Editing a minibinder against methylglyoxal synthase

The target is methylglyoxal synthase from Pseudoalteromonas translucida. The site spans several helices and the chain's two ends, mixing hydrophobic patches with polar and charged side chains.

Target sequence: MDQKIQSLPAKKNIALVAHDGKKAALKLWCIKHLNALSEHTLYATGTTGHLINKTTGLDVIQLLSGPMGGDQQLGAKIAEHEIHMLVFFWDPLASQPHDPDVKALLRLAAVWNIPVACNEVSADMLLSSPLMNVELERTLPDYEKYLATRQIDI

Starting binder, 65 residues: DRELRRIKRKIRRTNREFIEGGSDNPDLQFAFLVFLVAKGMKKLGPKKDLPLYRAIAEIQEAFSQ

The two are predicted to dock like this:
Amino acid sequence: MDQKIQSLPAKKNIALVAHDGKKAALKLWCIKHLNALSEHTLYATGTTGHLINKTTGLDVIQLLSGPMGGDQQLGAKIAEHEIHMLVFFWDPLASQPHDPDVKALLRLAAVWNIPVACNEVSADMLLSSPLMNVELERTLPDYEKYLATRQIDI
Amino acid sequence: DRELRRIKRKIRRTNREFIEGGSDNPDLQFAFLVFLVAKGMKKLGPKKDLPLYRAIAEIQEAFSQ
């Protein structure tokens, strides 16, 4: 599979996702990092975006809820290069039927080579990195070239 | 919707070709399906993307990871 190099922008589009049991932790994390997060564009699935906006005043672009296909919508935005970072507080102790698909989202983040944090400590370290607010190069699969070489138009 | 059905058929055919000849890596195959669906959603526009999301779920279920 051919690969290409593409830059992640300095101002990142960050997806904020949490299982029900981790939504309070994600909210508190956003409060703790309010100033750092305000430098970026935020996306969230379902009611998580509303919760964060209400408690912090941060603008959050609301994706569909889990039952309406929010994790698939997020996956498509990762594939379109629209999402540059994933903060996904999934719950290893208990999850609900409507919670986002952990395996699917992590596989997509790995293939499209975006930074991921799945817990508070990792998210703290990621947001504190000297690399957080600079342009970064990433290697990803060149699916566009595959279609073009085969003259396929979806 | 005729346009939605046409796009779904094209996605399924292109995905099958990729599985058979493009890559045998299951993670690249899964990501390619998501990439194809994202392109289909873009072609349909925002107001029609919800039915395509449901089509993704059906396709993923049929192809078990």

All structures and changes in binding here are computed, not measured. Each mutant is made from, and compared with, the working design, meaning the best binder so far.

1. Problem: Does L28Y+F30L+A57K do anything to binding at all? Solution: Not really, it's predicted to be neutral. The larger Y28 adds contact with target V111 and P141 and a hydrogen bond to Q3. Binder K57 settles against target Q72, but I56 leaves it, and the smaller L30 loses target A104. Gains and losses may cancel, and the working design stays.

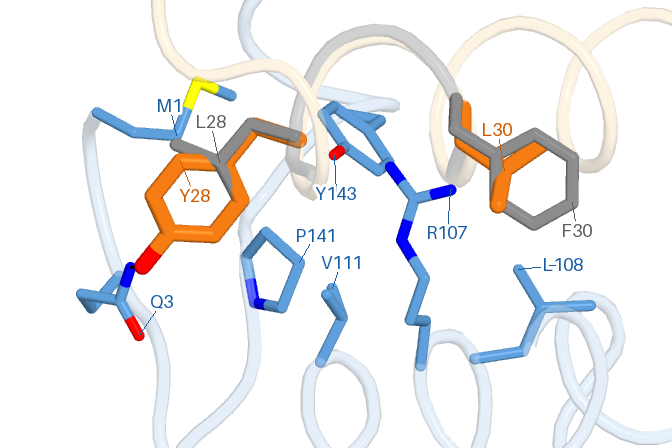
L28Y+F30L near target Q3, R107, V111 and P141, with old side chains gray, new ones orange and target residues blue. Throughout, dashed lines are the polar contacts of just the one model drawn; the text follows the consensus of the predictions, so the two can differ.

2. Problem: Relative to the working design, would F30L+K47E be expected to raise or lower binding? Solution: Neither, most likely. Leucine meets the same target residues as phenylalanine, A104, R107 and L108, suggesting that this patch doesn't need a ring. Binder position 47 has no lasting target contact with either charge. Neither edit is kept.

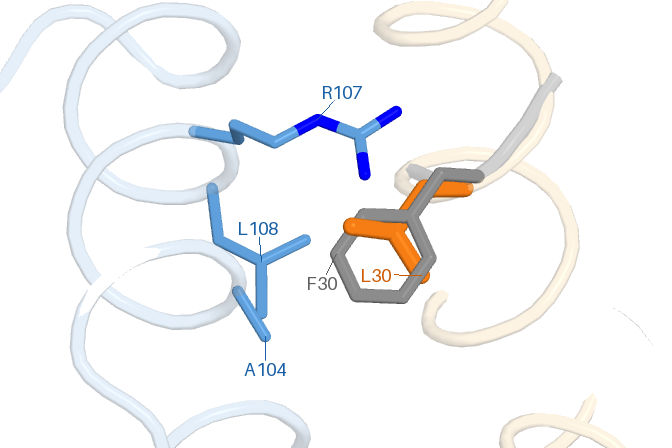
F30L beside target A104, R107 and L108.

3. Problem: What is the expected binding outcome of K10Y+T14D+Q60G? Solution: Probably diminished binding, so the edits are dropped. In the binder's first helix, K10 hydrogen-bonds to the backbone of target D153 and lies against I154, whereas tyrosine does neither. Binder D14 trades target I152 for L147 and a hydrogen bond to Q151, while position 60 still only grazes target Q72. A looser hold on the target's tail may be the cost.

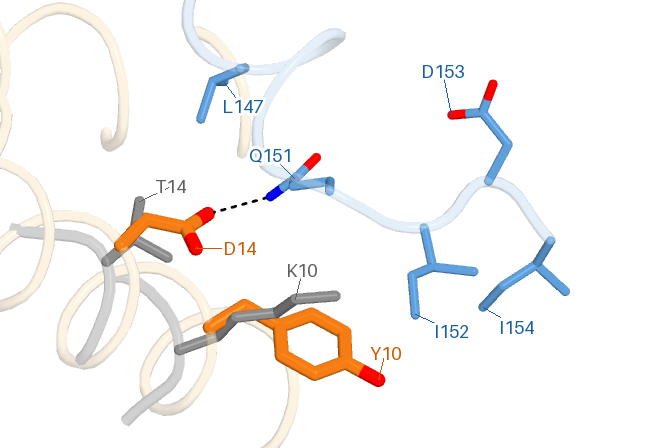
K10Y+T14D with target L147, Q151, I152, D153 and I154.

4. Problem: Is D1N+T14I+F30L expected to increase affinity for the target? Solution: No; no change is expected. The more hydrophobic I14 touches target I154 as well as I152, L30 keeps the phenylalanine's partners, and N1 stays off the interface. Elsewhere, contacts from the binder's second helix to target W112 and L147 thin out, perhaps offsetting the gain. The working design stands.

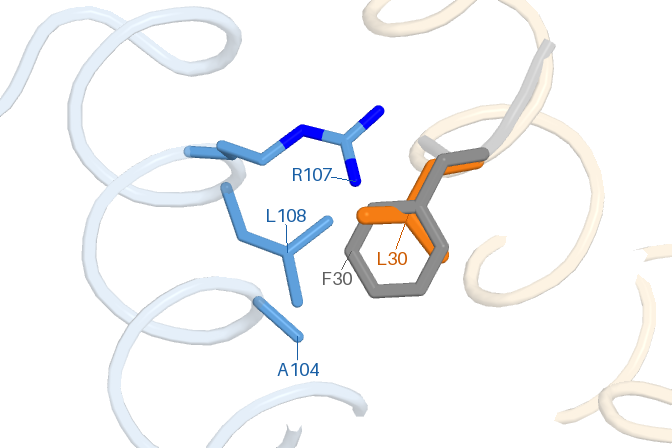
F30L with target A104, R107 and L108.

5. Problem: Does A57K+Q60F make any difference to binding? Solution: Yes, it's predicted to strengthen it, and both edits are carried forward. In the binder's third helix, A57 and Q60 only brush target Q72. K57 now rests against it, while F60 reaches target D71, Q72, D101, A104 and L108. The ring plausibly fills an underused, partly hydrophobic space, though this mutant doesn't separate the two edits.

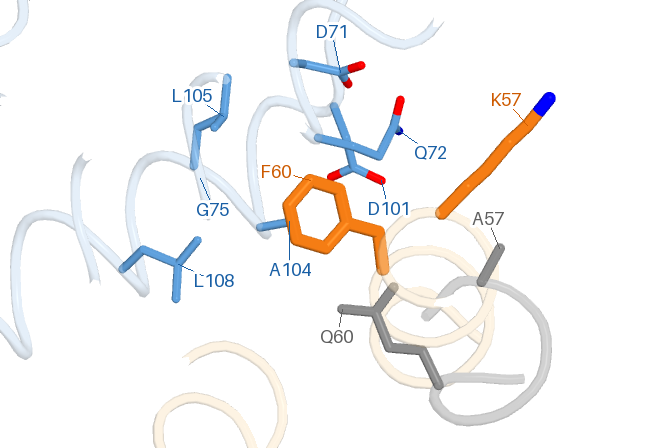
A57K+Q60F, with the old binder laid onto the new pose, among target D71, Q72, D101, A104 and L108.

6. Problem: Would L28Y+F30L be expected to raise or lower binding? Solution: Neither; it would likely leave binding unchanged. Binder Y28 exchanges target M1 for V111, keeping P141 and its backbone hydrogen bond to Y143, while binder L30 loses target A104. This looks like an even trade, and the pair is set aside.

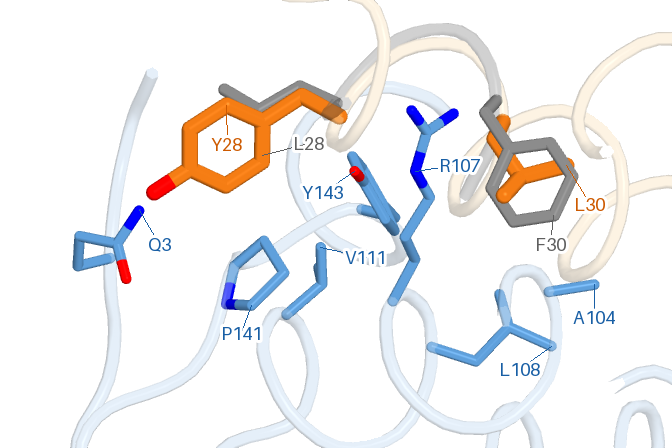
L28Y+F30L near target A104, R107, V111, P141 and Y143.

7. Problem: What is the expected binding outcome of L28Y+K48H+D49N? Solution: Probably improved binding, and this becomes the working design. Near the start of the binder's second helix, Y28 keeps target M1 and P141, adds V111 and hydrogen-bonds to Q3. Binder positions 48 and 49 remain out of contact, but farther along, E61 and S64 meet target P100. The broad ring seems to suit its patch, yet L28Y also appears in neutral mutants 1 and 6, so it can't take sole credit.

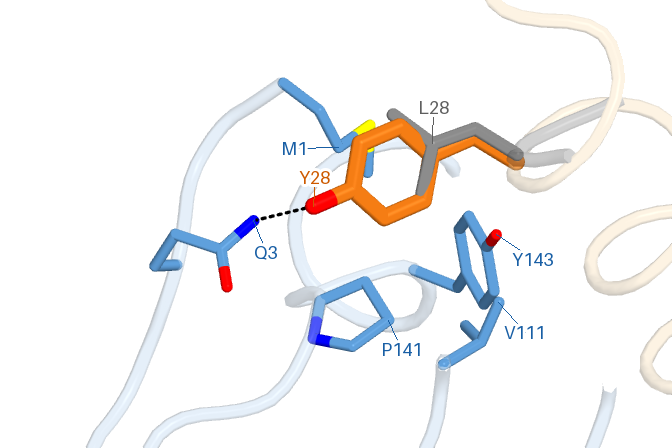
L28Y among target M1, Q3, V111, P141 and Y143.

8. Problem: Is K8I+T14I+N15L expected to increase affinity? Solution: No; a decrease is expected, and the edits are discarded. Their own contacts don't explain it: I14 touches target I152 as threonine does, and binder positions 8 and 15 stay clear of the target. The effect may be indirect, since binder K57 and F60 lose target Q72, and Y28 loses its bond to target Q3.

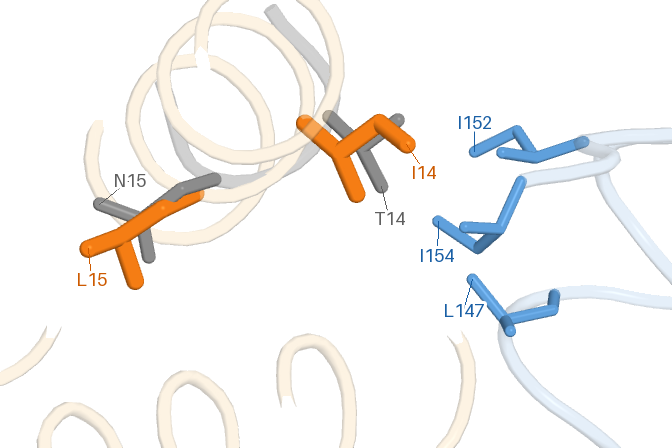
T14I+N15L with target L147, I152 and I154.

9. Problem: Does I19L+F30L+A55V do anything to binding at all? Solution: Not really, it's modelled as neutral. Binder positions 19 and 55 have no lasting target contact before or after. L30 gives up target A104 but keeps R107 and L108, again suggesting that leucine is an adequate substitute. The working design is unchanged.

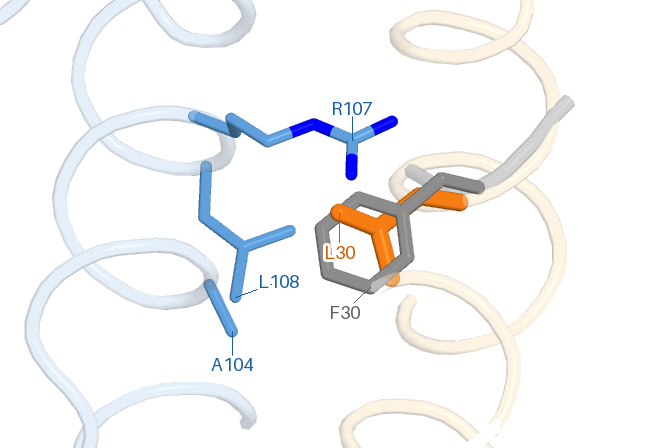
F30L alongside target A104, R107 and L108.

10. Problem: Would F30Q+Y53Q be expected to raise or lower binding? Solution: Lower it sharply, most likely, so neither edit stays. Binder Q30 hydrogen-bonds to target R107 but abandons A104 and L108. In the third helix, Q53 keeps target Q72 and picks up G69, but loses L64 and Q73. Polar glutamines probably can't replace the nonpolar surface that the rings bury, though which loss matters more is unclear.

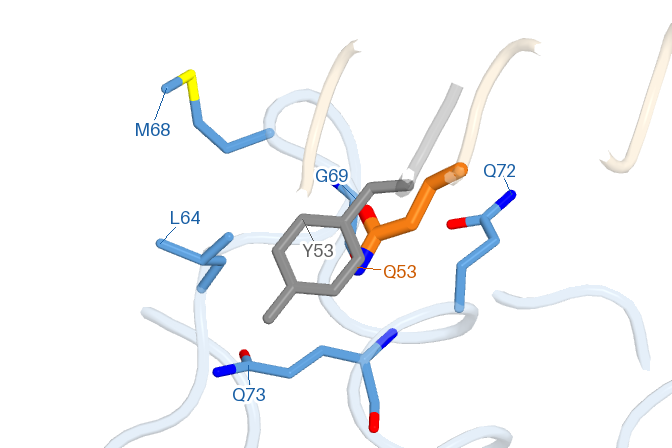
Y53Q among target L64, M68, G69, Q72 and Q73.

11. Problem: What is the expected binding outcome of T14I+M41A+P51A? Solution: Probably unchanged binding. Binder I14 adds target I154, while K43 loses its salt bridge to target D153. Binder M41 only skims target A76 and P51 has no steady partner, so the alanines presumably remove little of value. The edits aren't kept.

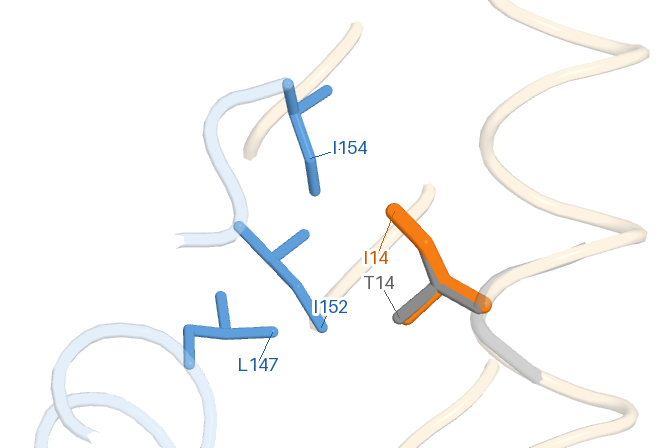
T14I beside target L147, I152 and I154.

12. Problem: Is Y28S+F30W+I56Y expected to increase affinity? Solution: No; a large decrease is expected, and the working design stands. The small S28 loses target M1, Q3, V111 and P141 and hardly reaches Y143. Binder W30 keeps the phenylalanine's partners, while Y56 loses target Q72. Uncovering the patch under position 28 is a likely cause, although the two bulkier replacements may contribute.

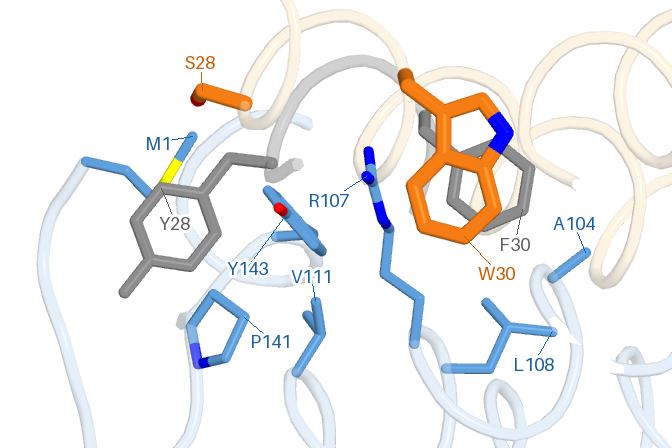
Y28S+F30W with target M1, A104, R107, L108, V111 and P141.

13. Problem: Does K8I+N25H+F30L make any difference to binding? Solution: Yes, it's predicted to strengthen it slightly, and all three edits join the working design. Neither I8 in the first helix nor H25 in the following loop holds the target, and L30 retains target A104, R107 and L108. Binder D27 now nestles against target R107, while Y28 loses its bond to target Q3. These contacts don't clearly explain the small gain.

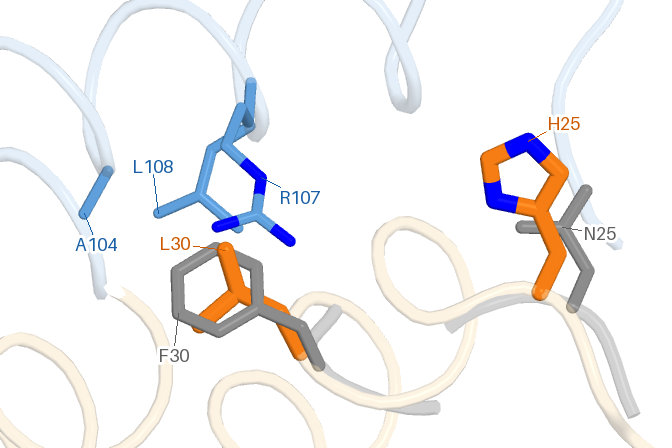
N25H+F30L with target A104, R107 and L108.

14. Problem: Would T14I+F60L be expected to raise or lower binding? Solution: Lower it greatly, most likely, so the pair is dropped. Binder F60 spans target Q72, D101, A104 and L108, whereas leucine reaches only A104. I14 keeps target I152 and is tolerated in mutants 4 and 11, which points toward the lost ring. Hydrophobicity without enough reach seems insufficient here.

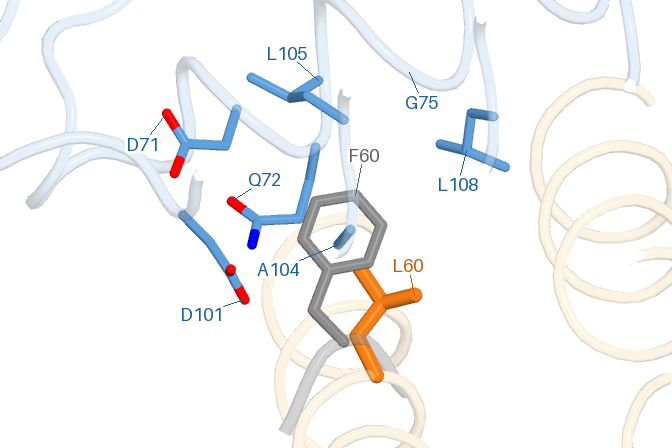
F60L among target Q72, D101, A104 and L108.

15. Problem: What is the expected binding outcome of Y28E+V37A? Solution: Probably much diminished binding, and neither edit is kept. Binder E28 loses target V111, P141 and the backbone hydrogen bond to Y143, and only grazes M1. A charged carboxylate likely suits this nonpolar patch poorly. Binder position 37 has no steady target contact, though shrinking it could disturb the binder's own packing.

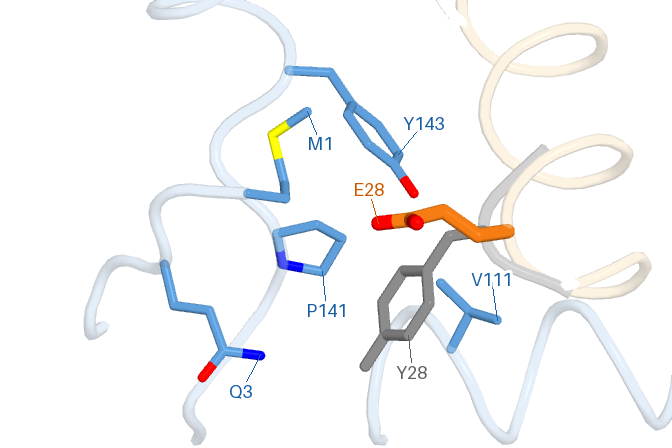
Y28E near target M1, Q3, V111, P141 and Y143.

16. Problem: Is F32W+K42N+E61L expected to increase affinity? Solution: No; a decrease is expected, and the working design stays. Binder W32 keeps target Y143, Y146 and L147 and adds I152. N42 hydrogen-bonds to target E80 where lysine leans on it, and L61 nearly loses target P100. Meanwhile, binder K10 and T14 let go of target D153 and I152, respectively. The larger ring may crowd the target's tail, but no edit is isolated.

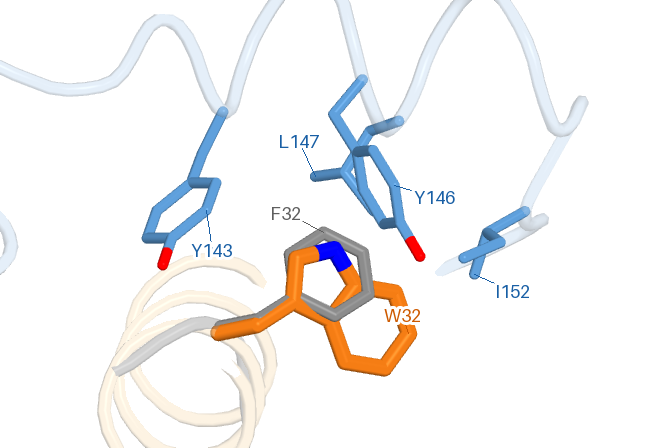
F32W beside target Y143, Y146, L147 and I152.

The best design overall is mutant 13, which carries K8I+N25H+L28Y+F30L+K48H+D49N+A57K+Q60F and is predicted to bind far better than the start.

Final sequence: DRELRRIIRKIRRTNREFIEGGSDHPDYQLAFLVFLVAKGMKKLGPKHNLPLYRAIKEIFEAFSQ

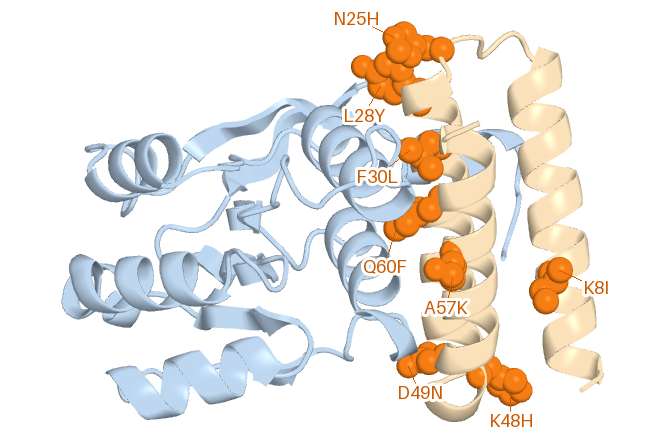
The final complex, with the target pale blue, the binder pale orange and side chains that differ from the start as orange spheres.

The predictions favor broad hydrophobic coverage by the binder's second and third helices. That means phenylalanine at 60, reaching from target Q72 to L108, and tyrosine at 28, over target M1, V111 and P141, with leucine also serviceable at 28. Binder position 30 takes leucine or phenylalanine against target R107 and L108, while Y53 covers target L64 and Q73. Binder F18, F32 and F35 line the target helix bearing Y143, though F18 and F35 are never varied.

Polar contacts border this surface: binder D27 pairs with target R107, and binder K10 and K43 hold the target's tail at D153 and I154. The predictions disfavor mutants with serine or glutamate at 28, leucine at 60, or glutamines at 30 and 53, as well as those that break K10's hydrogen bond to the tail. Since every mutant combines edits, each single-position preference remains an inference.